Client: This site on a cyanobacterial STAS/SEC14 domain-containing protein mixes greasy helical patches with charged side chains and an extended strand. How can a nanobody cover the grease while satisfying the polar groups?

The target is: MSLDELIQAANQLDEADLDTLLQQVVVLRVHRKANTLPKKEAELLEKINQGIDPKLRAQYQALRTKREAETLTDAEYKTLIQLSSHIEQIGAQRLEALANLAQLRQVSVTELMETLGIQPVSYV

The starting nanobody is: QLQLVESGGGLVQAGGSLRLSCTASGSTIAMGWFRQGPGKEREFVAVISKSKNIIYYVDSVKGRFTISRDNAKNTLYLQMNSLKSEDTAVYYCAAGVTIDDRRVYWGKGTRVTVSS

Folding the sequences together gives this model.
Amino acid sequence: MSLDELIQAANQLDEADLDTLLQQVVVLRVHRKANTLPKKEAELLEKINQGIDPKLRAQYQALRTKREAETLTDAEYKTLIQLSSHIEQIGAQRLEALANLAQLRQVSVTELMETLGIQPVSYV
Amino acid sequence: QLQLVESGGGLVQAGGSLRLSCTASGSTIAMGWFRQGPGKEREFVAVISKSKNIIYYVDSVKGRFTISRDNAKNTLYLQMNSLKSEDTAVYYCAAGVTIDDRRVYWGKGTRVTVSS
């Protein structure tokens, strides 16, 4: 299958599926690079690119909608807290891992993010 | 678009203390402090999650610096005690906003100078 054929197929996807494809391509690239890296760098890269299971994401979003509608049960509230904590852990570990990997590679965090395909924050 | 505004930097003698603040314009899943010393790359100092149950520090500041946040005010703090000349740097507030976005939002920084 050619790259052009892949792009044409991707162009037929709706926005949600296109977002999922993009996430999966990032994961694939991370796995390929991790297999060729020293173990320490591979671990940091995995933390930077760690996502959340799509099933858990859907559950998180549904529970937030229920919270906004004030229809959460006590059990659902506890589940929402656990999912929020998991998401927050990923975010905190990502910030730490970005700094640690940039230091190991002796580049700025900004340079590292560009290398990893992380788009810069846009101002204006 | 998230904005981060730091304050509290200044000149302090070694052994002294400073408290840095950073106010965020919106919600974040994690916030932290980085610093850039003269002639060095920006390095991690500390991070705290929104729920405050996940906190990491770089080893060189453990026991001396305390990170905290006030979620009602969207404000991050760094209490810096027992300051050393090696702590001289521009301190940057940093934030991750959502799980789907690996981008890091930065403040403009606040300068801390530790004199001997």

Consultant: All structures and mutation effects here are computed, not measured. Each variant is compared with the reference, the best design so far. Numbering is sequential along each chain, not an antibody scheme.

Client: Give a verdict on Ile99Pro with Arg102Phe: tighter, looser or the same?

Consultant: Much looser, by prediction, with no reliable pose. Ile99 normally hydrogen-bonds through backbone to target Arg94, and Arg102 bonds to target Asn49. Proline lacks an amide hydrogen and phenylalanine a polar tip, so either could be responsible.

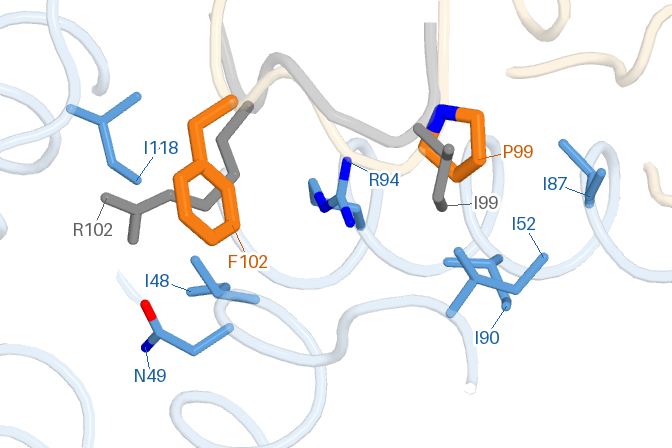
Ile99Pro and Arg102Phe near target Asn49 and Arg94, with old side chains gray, new ones orange and target residues blue. These views use one predicted model apiece and draw its polar contacts as dashes; the text follows the consensus of the predictions, so the two can differ.

Client: Any benefit from Ala30Val with Tyr56Phe?

Consultant: Yes, a predicted benefit, and both carry forward. Valine keeps target Gly91 and Ala92 and reaches Leu95. Phenylalanine gives up a hydrogen bond to target Gln93 but adds Ala92. Fuller nonpolar packing probably helps, though the credit can't be divided.

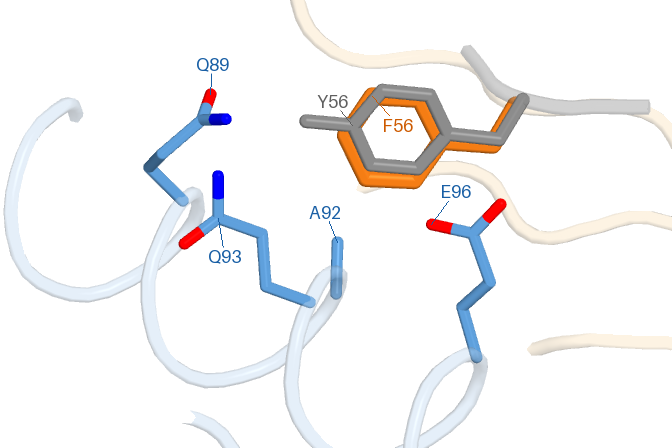
Tyr56Phe beside target Ala92, Gln93 and Glu96.

Client: What are Val30Met and Val104Met likely to do to binding?

Consultant: Likely diminish it greatly; the docking becomes uncertain. Both valines touch target Leu95, and Val104 also meets target Met113. Longer side chains may crowd this patch.

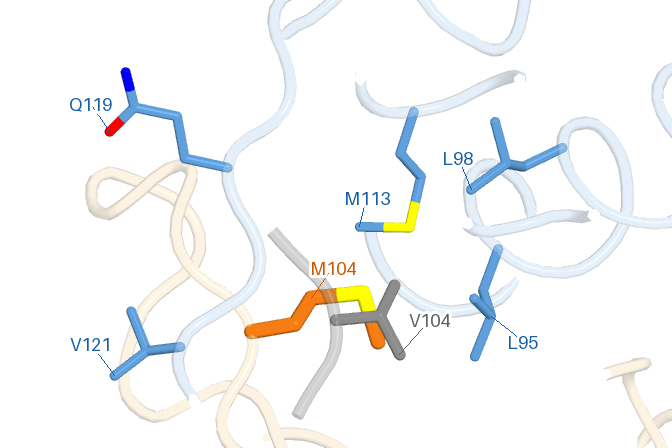
Val104Met beside target Leu95 and Met113.

Client: Imagine the reference with just Ile29Leu and Phe56Leu. How does affinity compare?

Consultant: Predicted affinity is much higher, making this the new reference. Leu29 touches target Glu88 as well as Ile87, while Leu56 keeps target Ala92, Gln93 and Glu96. Such similar contacts hardly explain so large a gain.

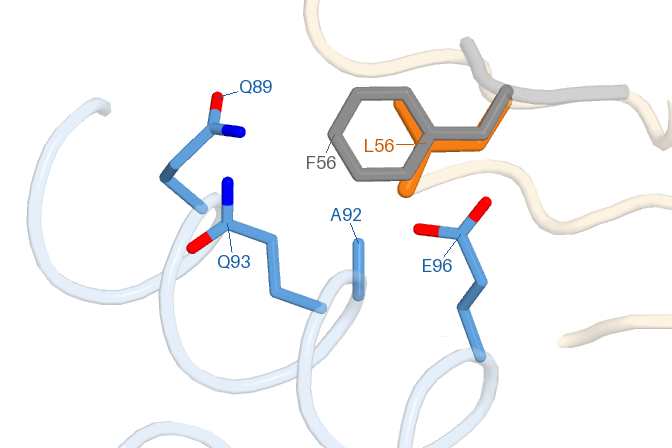
Phe56Leu beside target Ala92, Gln93 and Glu96.

Client: Does Ile99Phe with Tyr105Val improve or worsen binding?

Consultant: It worsens predicted binding. Phe99 reaches target Ile52, Arg57 and Tyr60 but leaves Ile90. Val105 still meets target Val121, perhaps covering it less well than the ring does.

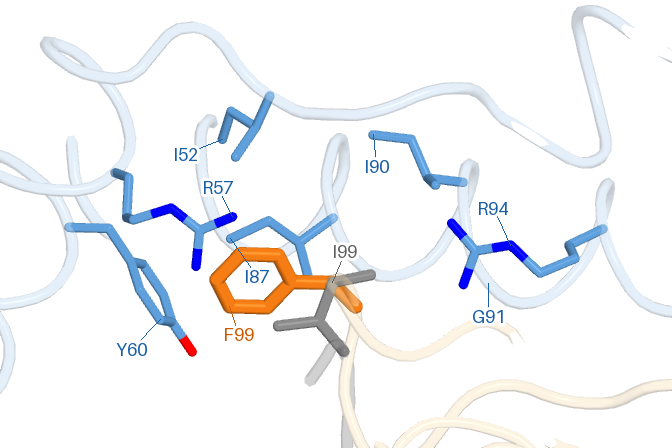
Ile99Phe among target Ile52, Arg57, Tyr60 and Ile90.

Client: Your verdict on Asp100Tyr with Arg103Leu?

Consultant: Tighter, as modelled, and both join the reference. Tyr100 trades a salt bridge with target Arg57 for packing against Arg57 and Ile52. Leu103 keeps target Gln119 but releases Ile118 and Val121. Binder Arg102 leaves target Arg94 and gains hydrogen bonds to the backbone of Gly117 and Gln119, which may contribute.

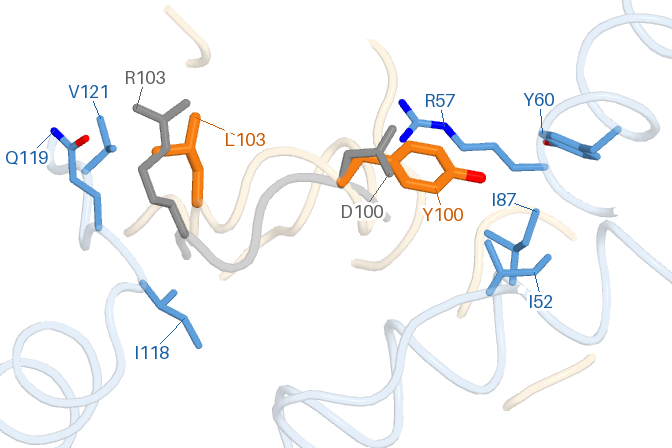
Asp100Tyr and Arg103Leu with target Ile52, Arg57 and Gln119.

Client: Is anything gained from Val30Trp with Ser49Arg?

Consultant: No, they're a severe predicted liability, leaving no dependable pose. Val30 sits against the target helix at Gly91 and Ala92, and Ser49 hydrogen-bonds to target Glu88. There may be no room for such bulk.

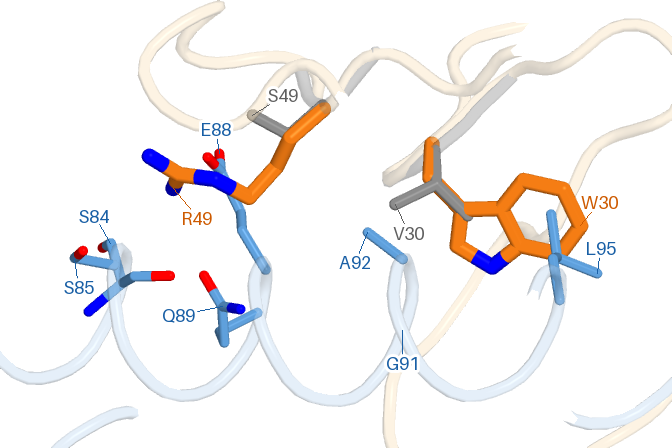
Val30Trp and Ser49Arg overlaid on the earlier pose, near target Glu88, Gly91 and Ala92.

Client: What should Arg102Leu with Tyr105His do?

Consultant: Sharply diminish expected binding, with no clear placement. Leucine can't reproduce arginine's side-chain bonds to target Asn49 and the backbone of Leu116 and Gly117. Histidine also offers target Val121 a more polar ring.

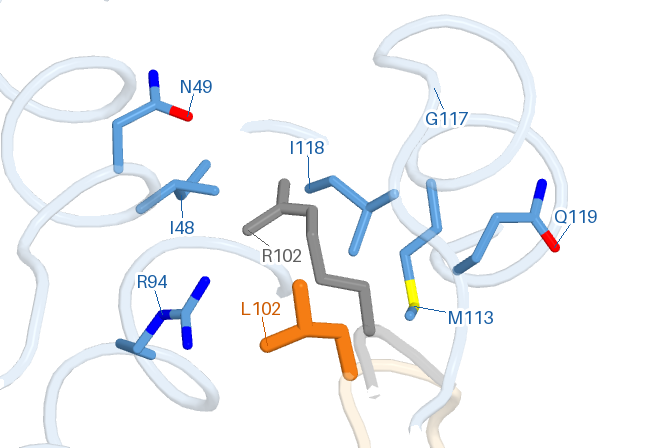
Arg102Leu near target Asn49, Gly117 and Ile118.

Client: Suppose only Val47Ile and Arg102Tyr differ. How is affinity?

Consultant: Far lower by prediction, and the pose is unresolved. Tyrosine can hydrogen-bond, but its hydroxyl probably can't replace arginine's spread of donors. Isoleucine adds bulk where Val47 meets target Ala92.

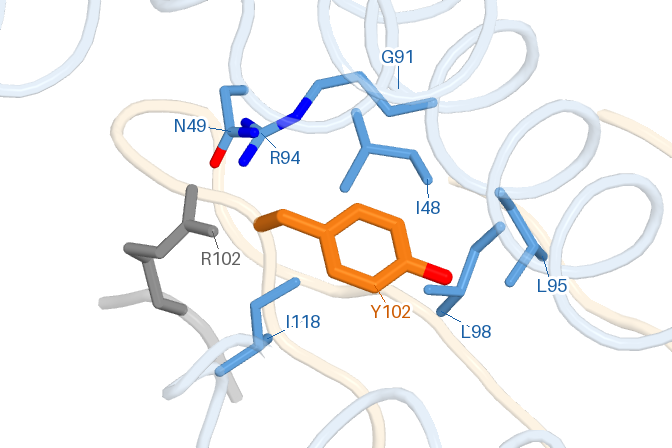
Arg102Tyr near target Asn49, Arg94 and Ile118.

Client: Do Leu56Tyr and Ile99Leu help or hurt?

Consultant: They hurt predicted binding badly, although Tyr56 hydrogen-bonds to target Gln89 and Gln93. Leu99 touches target Ile52 but loses the backbone bond to Arg94, and binder Tyr100 loses Ile52. The new bonds may not repay those losses.

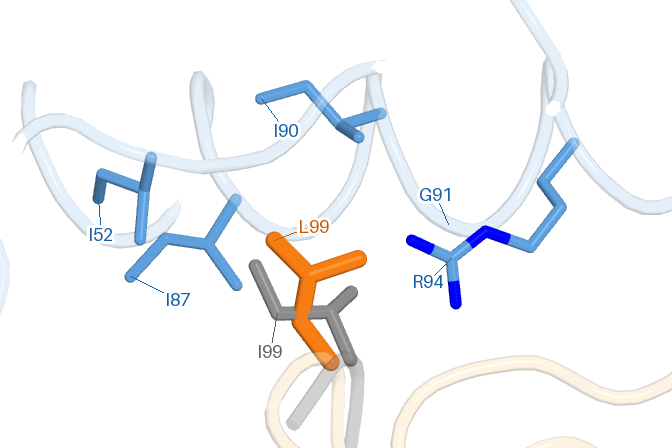
Ile99Leu among target Ile52, Ile87, Ile90 and Arg94.

Client: Ser51His with Tyr100Trp: tighter, looser or unchanged?

Consultant: Much looser, as computed. His51 retains serine's hydrogen bonds to target Glu88, while Trp100 keeps target Arg57 and exchanges Ile52 for Ile87. These shifts don't clearly account for the drop.

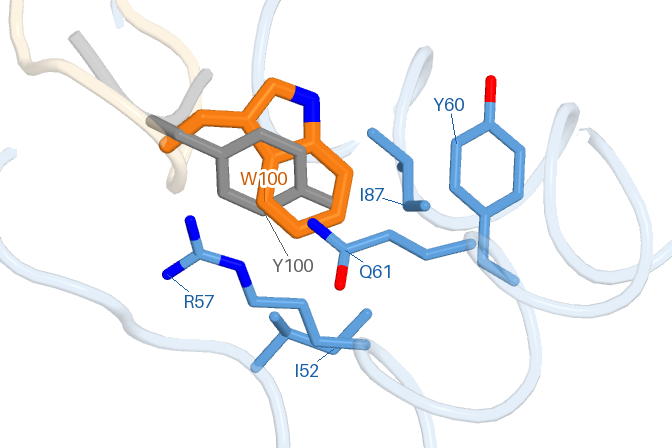
Tyr100Trp near target Ile52, Arg57 and Ile87.

Client: Any advantage in Arg102Phe with Leu103Glu?

Consultant: None; the predicted penalty is large, with no trustworthy pose. Phenylalanine removes arginine's hydrogen-bond donors, and glutamate puts a charge where leucine rests on target Gln119.

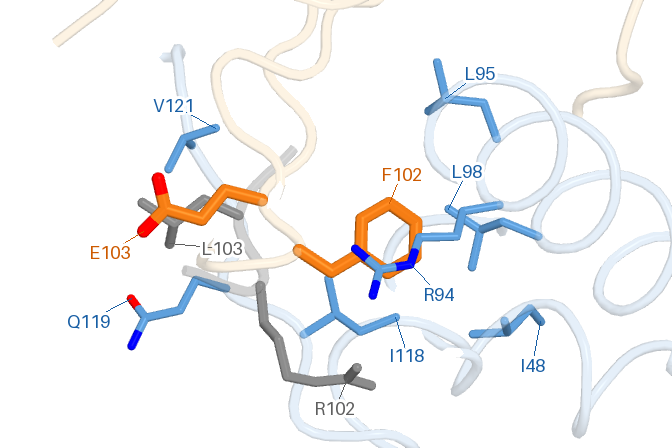
Arg102Phe and Leu103Glu near target Ile118 and Gln119.

Client: What's the likely effect of Ser51Arg with Leu103Ser?

Consultant: Much weaker predicted binding. Arg51 loses the side-chain bond to target Glu88 and approaches target Arg67, which may repel it. Ser103 only grazes the target strand, and binder Arg102 and Val104 lose their backbone pairing with target Gln119.

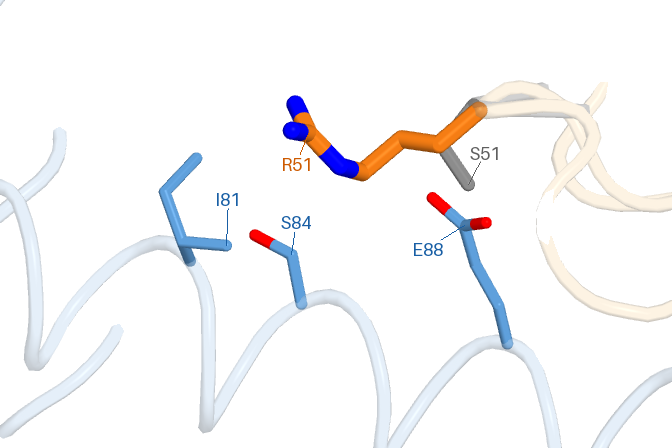
Ser51Arg near target Ile81, Ser84 and Glu88.

Client: Picture Tyr100Asp with Arg102Phe. How does that compare?

Consultant: Expected affinity is far lower, and no convincing complex emerges. Aspartate at 100 allows a pose in earlier designs, so suspicion falls more on losing Arg102's hydrogen bonds.

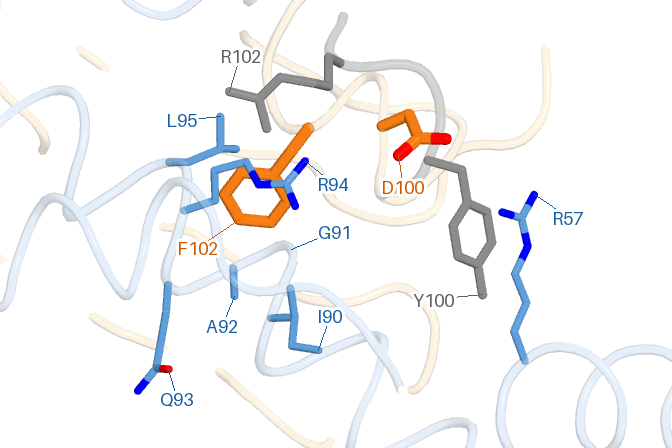
Tyr100Asp and Arg102Phe overlaid on the earlier pose, near target Arg57 and Arg94.

Client: Is binding better or worse with Ser49Asn and Ile99Phe?

Consultant: Far worse, by prediction, without a settled pose. Ser49 bonds to target Glu88, and Ile99 nestles against target Ile87 and Ile90. Larger replacements may disturb both fits.

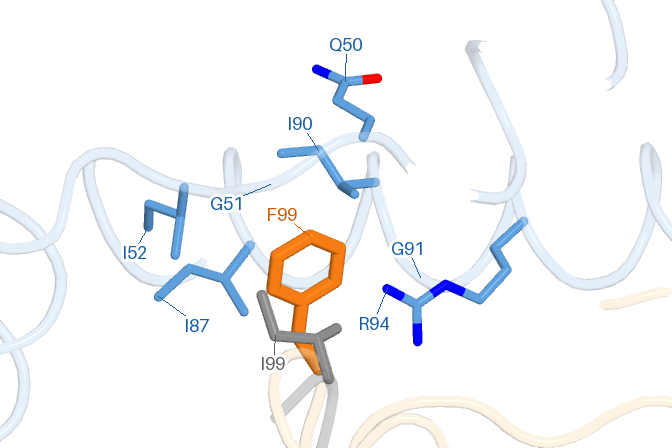
Ile99Phe near target Ile52, Ile87 and Ile90.

Client: Your call on Ile54His with Tyr100Glu?

Consultant: Much looser, as modelled. His54 adds hydrogen bonds to target Ser85, and Glu100 forms a salt bridge with target Arg57 but abandons Ile52. Polar pairing seems a poor substitute for nonpolar cover here.

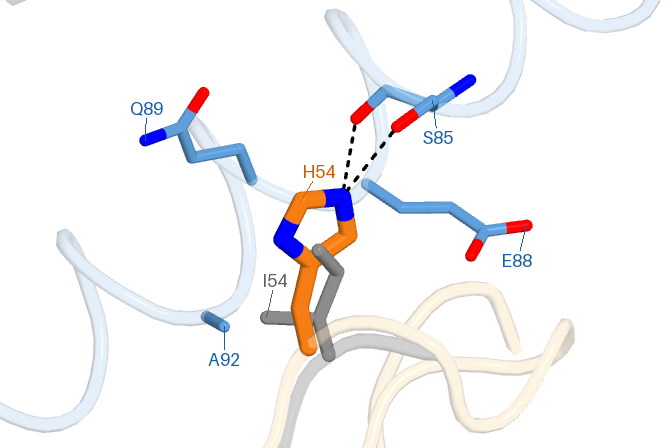
Ile54His beside target Ser85, Glu88 and Gln89.

Client: Does Leu29Asn with Ser49Arg bring any benefit?

Consultant: No, a heavy predicted loss, with the placement in doubt. Asparagine is polar where leucine covers target Ile87. Arginine could complement target Glu88 in charge, but may not fit serine's space.

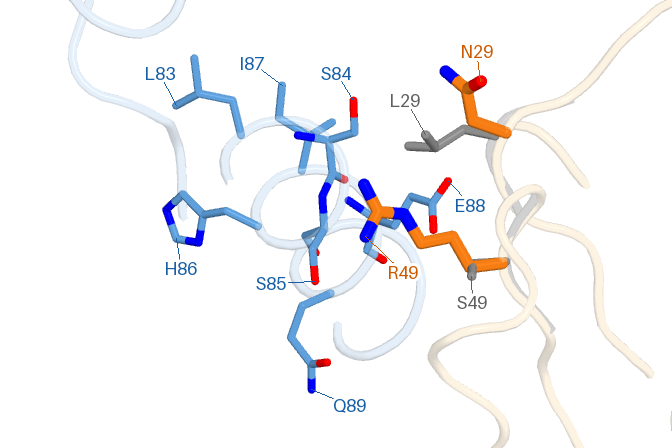
Leu29Asn and Ser49Arg overlaid on the earlier pose, near target Ile87 and Glu88.

Client: What would Tyr100Asp with Arg102Leu do?

Consultant: Greatly reduce expected binding, leaving no credible pose. The pair removes both the ring lying on target Ile52 and the side chain bonding to target Asn49.

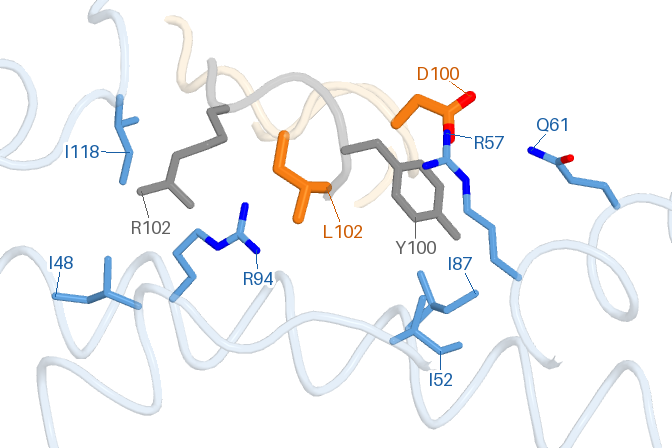
Tyr100Asp and Arg102Leu overlaid on the earlier pose, near target Ile52, Arg57 and Ile118.

Client: With only Ile54Asn and Leu103Tyr, where does affinity stand?

Consultant: Lower than the reference, by prediction. Asn54 keeps target Gln89 but loses Glu88, and binder Arg102 loses its bond to target Gly117. Tyr103 adds target Val121, apparently without compensating.

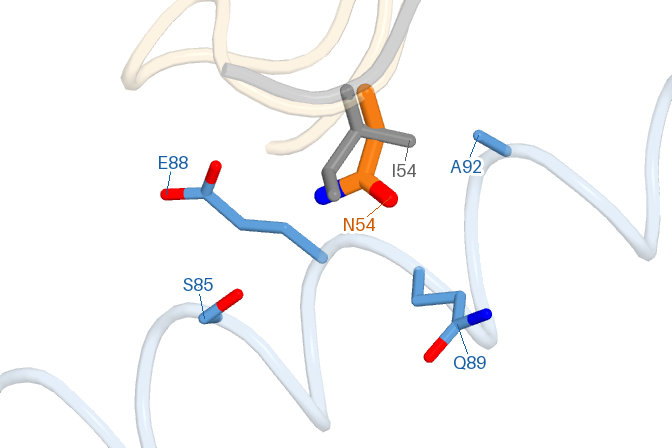
Ile54Asn beside target Glu88 and Gln89.

Client: Which design ranks highest overall?

Consultant: The one carrying Ile29Leu, Ala30Val, Tyr56Leu, Asp100Tyr and Arg103Leu. Its interface is confidently modelled, and its predicted binding far exceeds the start's.

Its sequence is: QLQLVESGGGLVQAGGSLRLSCTASGSTLVMGWFRQGPGKEREFVAVISKSKNIILYVDSVKGRFTISRDNAKNTLYLQMNSLKSEDTAVYYCAAGVTIYDRLVYWGKGTRVTVSS

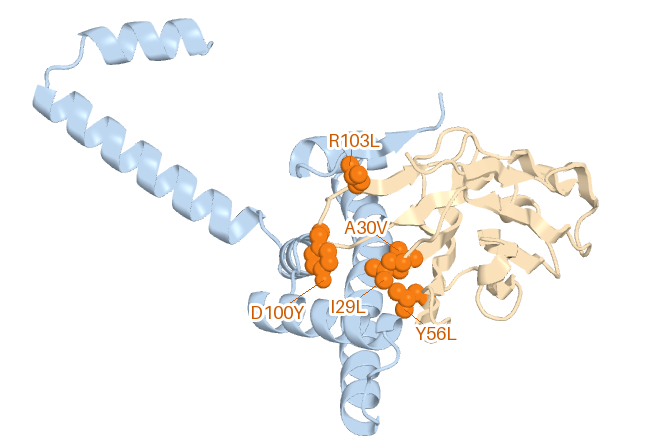
The final complex, target pale blue and binder pale orange, with side chains that differ from the start as orange spheres.

Client: So what does this target want from a binder?

Consultant: Along the target helix from Ile87 to Glu96, the predictions favor aliphatic binder residues: Leu29, Val30, Ile54, Leu56 and Ile99. Small serines at 49 and 51 satisfy target Glu88, while Tyr100 covers target Ile52 and Arg57.

They also favor Arg102, bonding to target Asn49 and nearby backbone; every variant replacing it loses a reliable pose. Next to it, Leu103 rests on the target strand, and Val104 and Trp106 pair with that strand while covering target Met113.

They disfavor extra bulk at binder positions 30, 49 and 51, polar residues at 29 and 54, acids at 100, and replacing Ile99. Because the mutations come in pairs, each single-position preference remains an inference.